Client: The target is Defence against restriction A C-terminal domain-containing protein.

Target sequence: MEWNYYDTMITVSGDCPVERGMVPPEKKNGRSKPGIEYDLVYNQPYEYTQEELLFQTYVRHKEIPESELAERGDEIRERFFSKPMPCLRASMLPKKYGWGLHFNAEGKVALIPRESEEYDRLTAGGEDELRILAAMRNNREKKA

Starting minibinder sequence: GNPEAYREAFLRLEEQAPGMSEAELRSRLRAIMRAAYGADPEEPFNESEFEEEFEELLEYLLQQ

The two are predicted to dock like this:
Amino acid sequence: MEWNYYDTMITVSGDCPVERGMVPPEKKNGRSKPGIEYDLVYNQPYEYTQEELLFQTYVRHKEIPESELAERGDEIRERFFSKPMPCLRASMLPKKYGWGLHFNAEGKVALIPRESEEYDRLTAGGEDELRILAAMRNNREKKA
Amino acid sequence: GNPEAYREAFLRLEEQAPGMSEAELRSRLRAIMRAAYGADPEEPFNESEFEEEFEELLEYLLQQ
Repeated sequence: MEWNYYDTMITVSGDCPVERGMVPPEKKNGRSKPGIEYDLVYNQPYEYTQEELLFQTYVRHKEIPESELAERGDEIRERFFSKPMPCLRASMLPKKYGWGLHFNAEGKVALIPRESEEYDRLTAGGEDELRILAAMRNNREKKA
Repeated sequence: GNPEAYREAFLRLEEQAPGMSEAELRSRLRAIMRAAYGADPEEPFNESEFEEEFEELLEYLLQQ
């Protein structure tokens, strides 16, 4: 099953706490999911679809050995995608760290810092075929 | 279990989410996730990772 975005911009959440793209903080006892996502997409723009990014992040976050991937990668991928999971609208990159996610016509993603001219260009509506979706909010609206 | 069934159950829950209370969503999502994770004998079960993923998916459903 293919689960990807095409010609789509995921904008930062309405309650994103930062005004610029920030490198996610490192953890001493393991890599965080947003840190892994950042490293993959920032260093290789337009290399991964949503599905590939989700899987590659999972592999690294779980520290699955390369030998196991070589032997059983297709099985591991099939099992991973058999479970419920959120889309990249739930990623901390647009929710907390100020990165838009731009998916091109091939479904490949790049990080677009919210403070950049490129971000303003993409969100200004100058590309009529580009879908705009906001990342999920960090907090639902408060009930008084 | 059938892996496609768990994903289909989640997608159906996503469609129904706007009309559901948080308590019902929480109950339904937990049942789906427990079944999906319990059906995978080769993935090490980590309760804290499960709860993290559960809360993330619940918030996702609540924003539908």

Consultant: All structures and binding effects here are computed predictions, with no experiment to confirm them.

Client: The first round changes the binder's E to D at position 42. What happens?

Consultant: E42, in a binder loop, forms salt bridges with target R72 and R79, close to the similarly charged E75. The variant is expected to bind about as well, so the starting design stays. D42 keeps the R79 bridge and loses the R72 one, which suggests that the latter adds little.

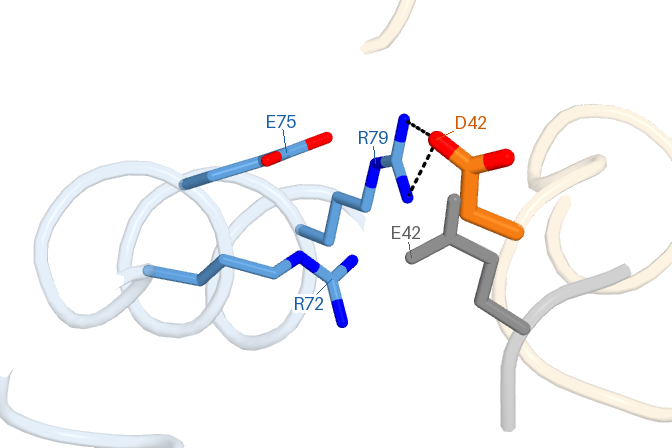
E to D at position 42, with the old side chain gray, the new one orange, and target R72, E75 and R79 blue. Throughout, dashed lines are the polar contacts of just the one model drawn; a bond that most other predictions lack is treated as absent in the text.

Client: What about F to V at position 10 with L to V at position 57?

Consultant: F10, in the binder's first helix, rests on target P84, while L57, in its third, covers target P84, M85 and P86. The pair is expected to give a weaker binder and is dropped. No reliable pose emerges; shrinking both side chains may leave this hydrophobic patch too thinly covered.

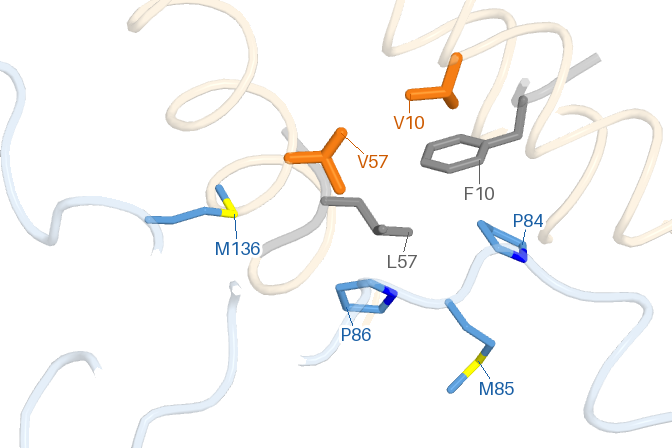
F to V at position 10 and L to V at position 57, with target P84, M85 and P86.

Client: And L to V at position 57 with Y to N at position 6?

Consultant: Binder L57 covers that same patch, and Y6, in the first helix, only grazes target S82 and P84. This is expected to be a stronger binder and becomes the best design so far. N6 settles against S82, V57 retains the leucine's partners, and binder F10 gains target M85. Valine thus seems acceptable at 57, pointing to the lost ring at 10 as the previous round's problem.

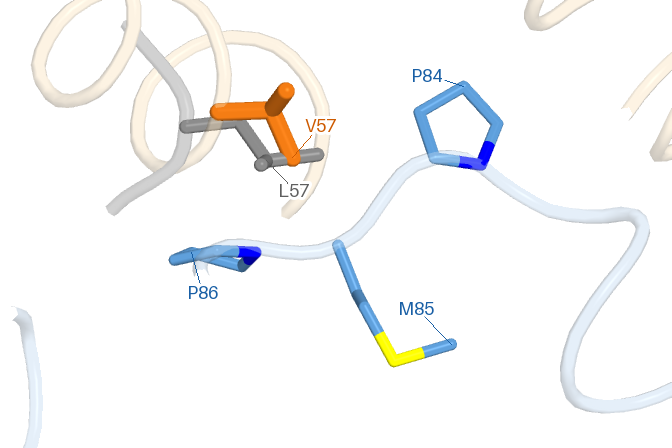
L to V at position 57, with target P84, M85 and P86.

Client: Next come E to D at position 59, L to Y at position 62 and Q to W at position 63.

Consultant: All three original residues, in the third helix, touch target R140, E59 through a salt bridge. Binder Q63 also meets target M136 and hydrogen-bonds to the R137 backbone. A much weaker binder is expected, so none is kept. There is no dependable pose to inspect, but a shorter acid and two bulky rings may fit poorly around R140.

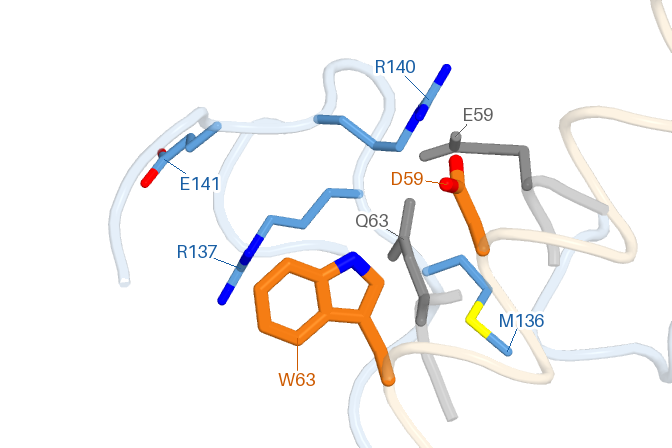
E to D at position 59 and Q to W at position 63, with target M136, R137 and R140.

Client: How about L to F at position 29 and Q to E at position 63?

Consultant: L29, in the binder's second helix, touches target P84, and binder Q63 lies against target M136, R137 and R140. The result is expected to be a far weaker binder and is set aside. Its placement is uncertain. Phenylalanine might crowd the packing near P84, though this round cannot separate the substitutions.

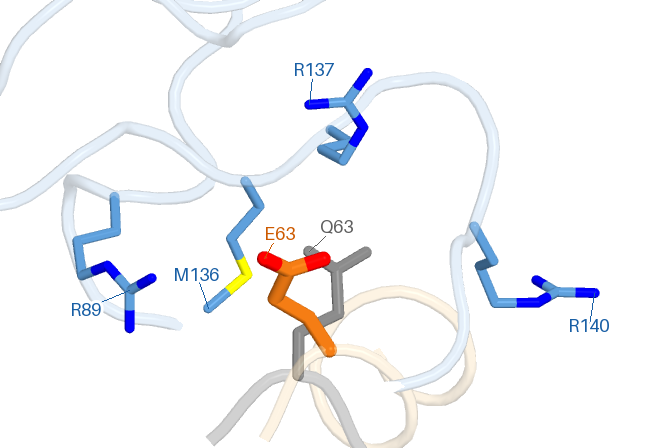
Q to E at position 63, with target R89, M136, R137 and R140.

Client: What do F to Y at position 10 and E to F at position 42 do?

Consultant: Binder F10 sits on target P84 and M85, while E42 now only brushes target R72. Together they are expected to make a stronger binder, and both carry forward. Y10 keeps the ring's packing and adds a hydrogen bond to the M85 backbone. F42 spreads across target R72, E75, I76 and R79, probably exploiting the isoleucine and the nonpolar stems of the charged residues. Either substitution could supply the gain.

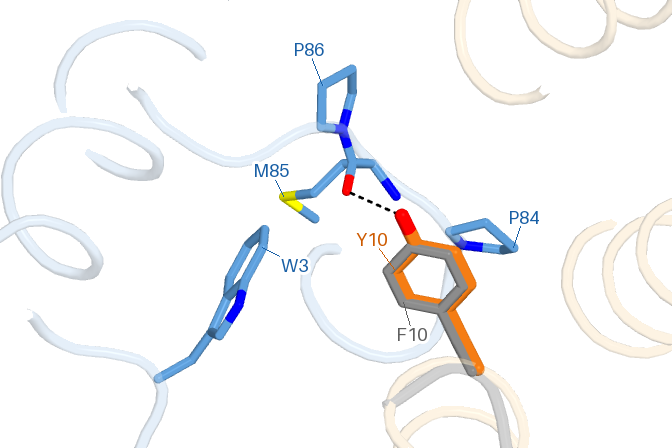
F to Y at position 10, with target W3, P84, M85 and P86.

Client: Then A to D at position 36, with L to Q at position 62?

Consultant: A36, in the binder's second helix, nestles against target K83, and binder L62 against target R140. This variant is expected to be a much weaker binder and is discarded. No convincing pose is found. Both sites may prefer nonpolar contact, despite the positive charges nearby.

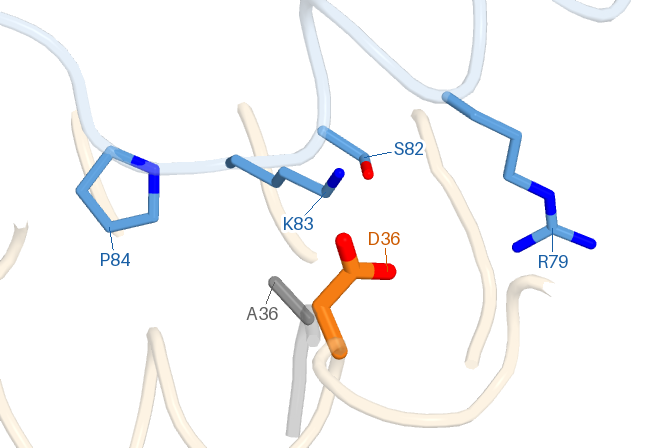
A to D at position 36, with target R79, S82, K83 and P84.

Client: What of E to D at position 56 alone?

Consultant: E56, in the binder's third helix, leans on target P86. The substitution is expected to yield a stronger binder and is kept. D56 hardly reaches P86, while binder E53 regains a salt bridge with target K33. The shorter acid may let the helix sit more comfortably, though the contacts leave the cause unclear.

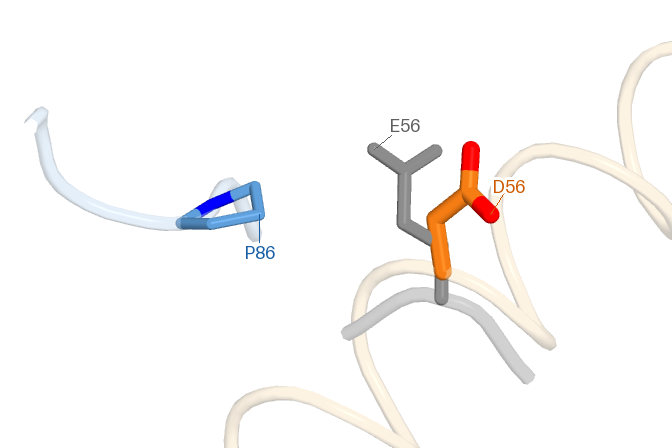
E to D at position 56, with target P86.

Client: Now A to S at position 39, E to D at position 43 and E to Q at position 59.

Consultant: Binder A39 makes a backbone hydrogen bond to target R79. Loop residue E43 bonds to target Y58 and pairs with K62 and K83, and binder E59 pairs with target R140. The expectation is a far weaker binder, so the best design so far stands. D43 keeps both lysines, but S39 only skims R79 and Q59 has no lasting contact. Losing the hold on R140 is a plausible cause.

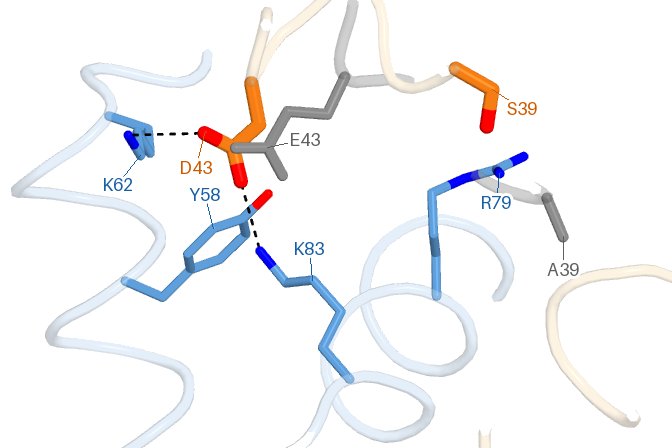
A to S at position 39 and E to D at position 43, with target Y58, K62, R79 and K83.

Client: And A to S at position 39 with E to I at position 53 and Q to E at position 63?

Consultant: Binder A39 has its backbone bond to target R79, E53 pairs with target K33, and Q63 contacts target M136, R137 and R140. This combination is expected to be a stronger binder, and all three are adopted. S39 preserves the bond, I53 lightly touches the hydrophobic patch, and E63 forms a salt bridge with target R89. Binder Y37 also gains a hydrogen bond to the target's P84 backbone. These additions may outweigh the lost contacts.

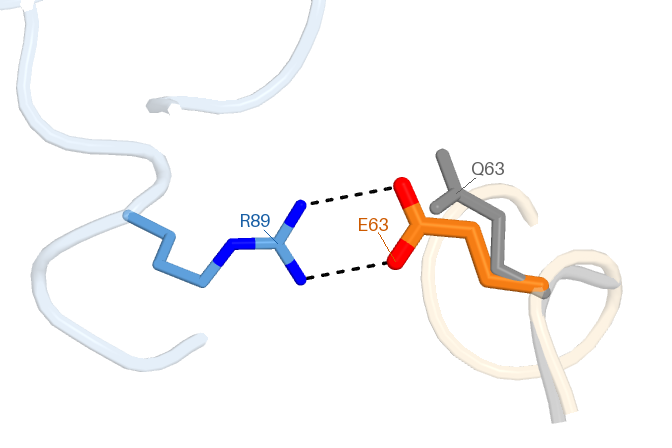
Q to E at position 63, with target R89.

Client: What follows from D to N at position 40, D to E at position 56 and L to R at position 62?

Consultant: Binder D40, in the loop, pairs with target K83. D56 now touches target P86 and A90 and pairs with K95, while binder L62 rests on target R140. A much weaker binder is expected, and nothing is retained. The pose shifts, both salt bridges disappear, and R62 sits near target K143. Lost attraction and new repulsion probably combine.

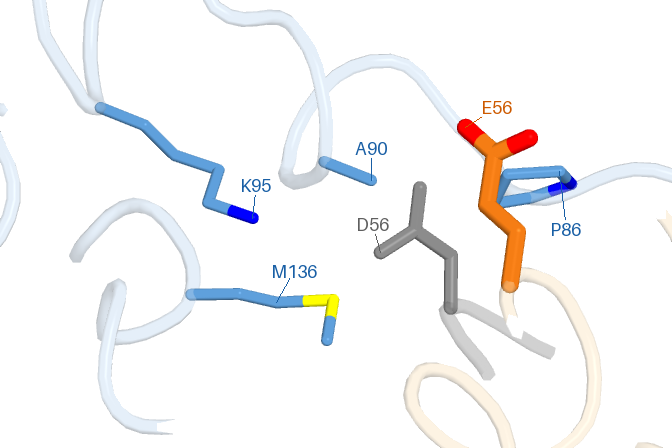
D to E at position 56, with target P86, A90 and K95.

Client: How does E to D at position 43 fare by itself?

Consultant: Binder E43 lies against target Y58 and bridges to K62 and K83. With aspartate, the design is expected to be a stronger binder and becomes the best design so far. D43 holds both bridges and adds a hydrogen bond to Y58, so the shorter acid may fit more neatly. That also casts suspicion on Q59 in the earlier round containing both.

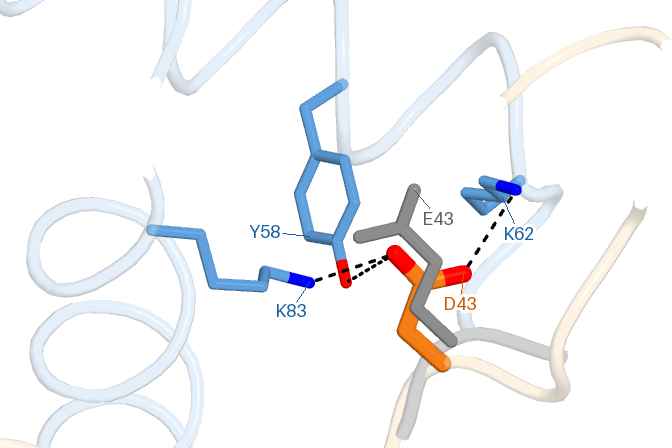
E to D at position 43, with target Y58, K62 and K83.

Client: Consider E to Y at position 49, V to Q at position 57 and Y to Q at position 60.

Consultant: Along the binder's third helix, E49 pairs with target K33 and K62, V57 covers target P84 through P86, and Y60 touches target M136. The variant is expected to be a far weaker binder and is left behind. Y49 touches target H61 and K62 without salt bridges, and Q57 loses P84. A new hydrogen bond from Q60 to the target's C87 backbone apparently cannot compensate.

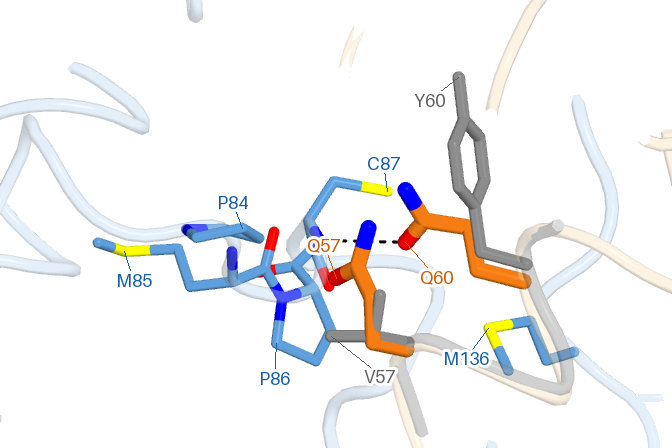
V to Q at position 57 and Y to Q at position 60, with target P84 through C87 and M136.

Client: What about F to L at position 42, D to T at position 56 and V to R at position 57?

Consultant: Binder F42 covers the target helix around I76, D56 pairs with target K95, and V57 sits on the hydrophobic patch. These substitutions are expected to produce a much weaker binder and are dropped. With no trustworthy pose, the cause is uncertain, but burying arginine against prolines and methionine could be costly.

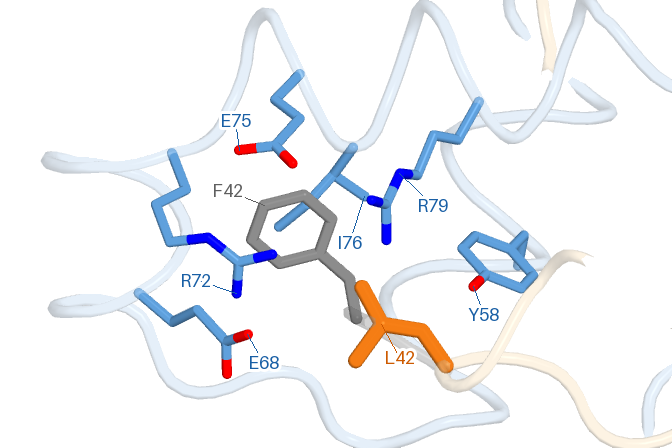
F to L at position 42, with target R72, E75, I76 and R79.

Client: And Y to F at position 10, D to W at position 43 and E to W at position 59?

Consultant: Binder Y10 touches target P84, D43 engages target Y58, K62 and K83, and E59 pairs with target R140. A comparable binder is expected, so the best design so far is unchanged. F10 keeps P84, W43 lies against target Y58, K62, F80 and K83, and W59 against target M136 and R140. Broad packing may make up for the missing salt bridges.

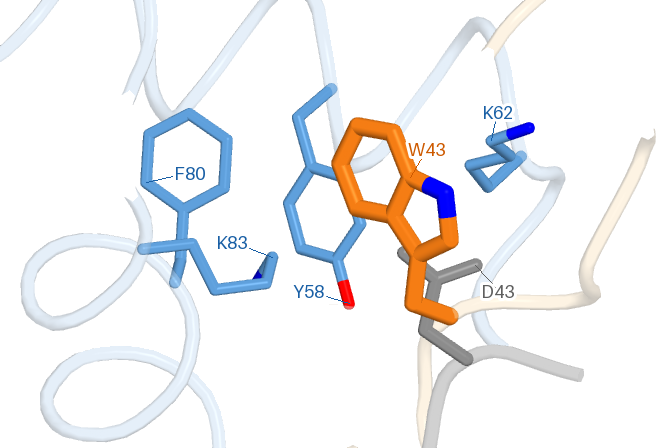
D to W at position 43, with target Y58, K62, F80 and K83.

Client: Next are F to D at position 42 and E to S at position 49.

Consultant: Binder F42 spans target R72, E75, I76 and R79, and E49 bridges to target K33 and K62. This is expected to be a far weaker binder, and neither is kept. It finds no reliable placement, plausibly because ring packing and charge pairing vanish together.

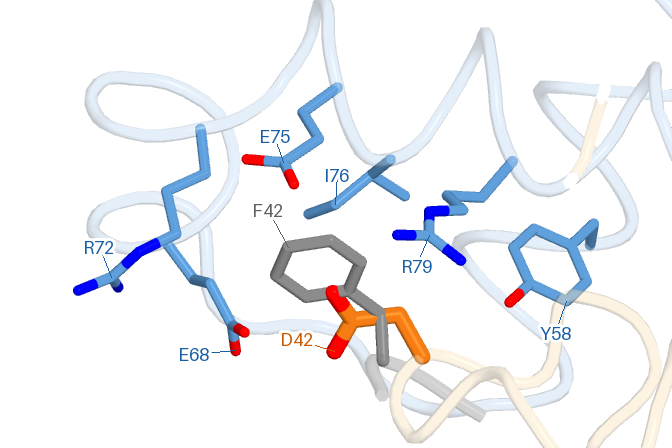
F to D at position 42, with target R72, E75, I76 and R79.

Client: How about A to S at position 36 and Y to L at position 37?

Consultant: Both binder residues touch target K83, and Y37 also contacts target P84 and hydrogen-bonds to its backbone. The pair is expected to make a much weaker binder and is rejected. The pose is unresolved, but leucine lacks tyrosine's ring and hydroxyl, and serine may suit the alanine's site poorly.

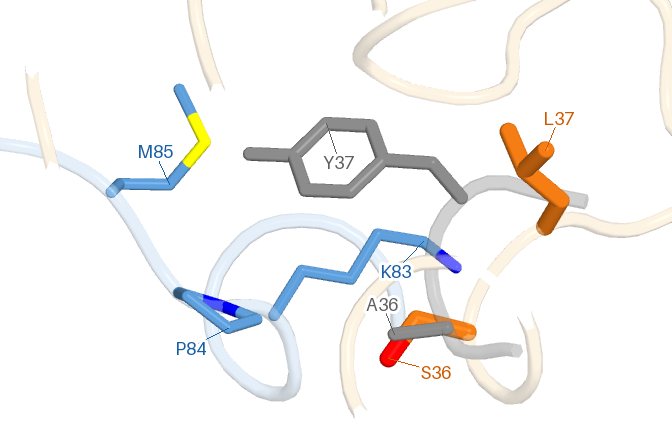
A to S at position 36 and Y to L at position 37, with target K83, P84 and M85.

Client: What of G to Q at position 1, N to S at position 2 and E to R at position 8?

Consultant: None of these residues near the binder's N terminus has a steady target contact. The new design is expected to be a stronger binder, and all three stay. Q1 makes a backbone hydrogen bond to target R79, S2 grazes it, and R8 still has no steady partner. Binder N6 gains a hydrogen bond to target S82, so the first helix may be better seated, though no single substitution can be credited.

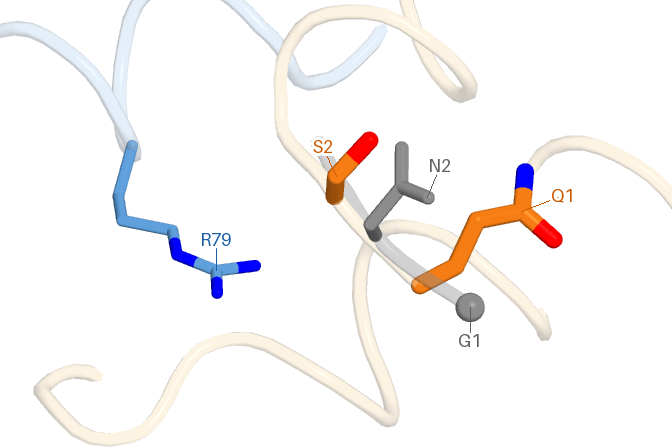
G to Q at position 1 and N to S at position 2, with target R79.

Client: Which design is best overall?

Consultant: That last one, which has a confidently modelled interface and is expected to be a much stronger binder than the start.

Final sequence: QSPEANRRAYLRLEEQAPGMSEAELRSRLRAIMRAAYGSDPFDPFNESEFEEIFEDVLEYLLEQ

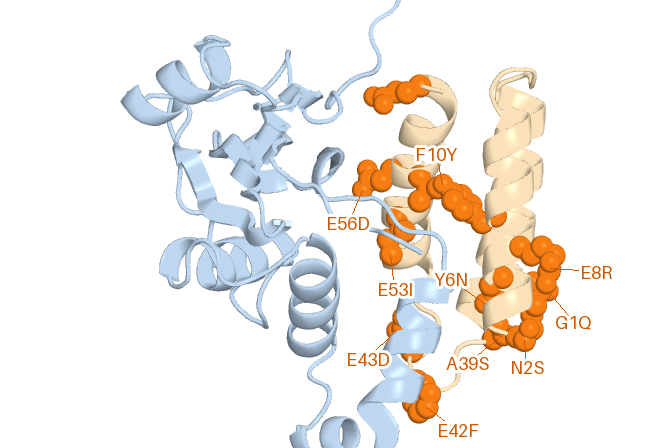
The final complex, with the target pale blue, the binder pale orange and side chains that differ from the start as orange spheres.

Client: So what does this target want from a binder?

Consultant: The predictions favor nonpolar cover over target P84, M85 and P86, with aromatic rings at binder positions 10 and 37 and a hydrophobic residue such as valine at 57. They also favor alanine at 36 against target K83, and phenylalanine at 42 across the target helix around I76.

Around that center, they favor acids facing the target's positive charges: binder D40 with target K83, D43 with K62 and K83, E49 with K33 and K62, D56 with K95, E22 and E59 with R140, and E63 with R89. Aspartate over glutamate at 43 and 56 has the clearest support, since most other preferences come from combined substitutions. Tryptophan packing appears tolerable at 43 and 59.

The predictions argue against polar or charged residues at 36 and 57, removing the rings at 10, 37 or 42, replacing the leucine at 62, and giving up a salt bridge with nothing in its place.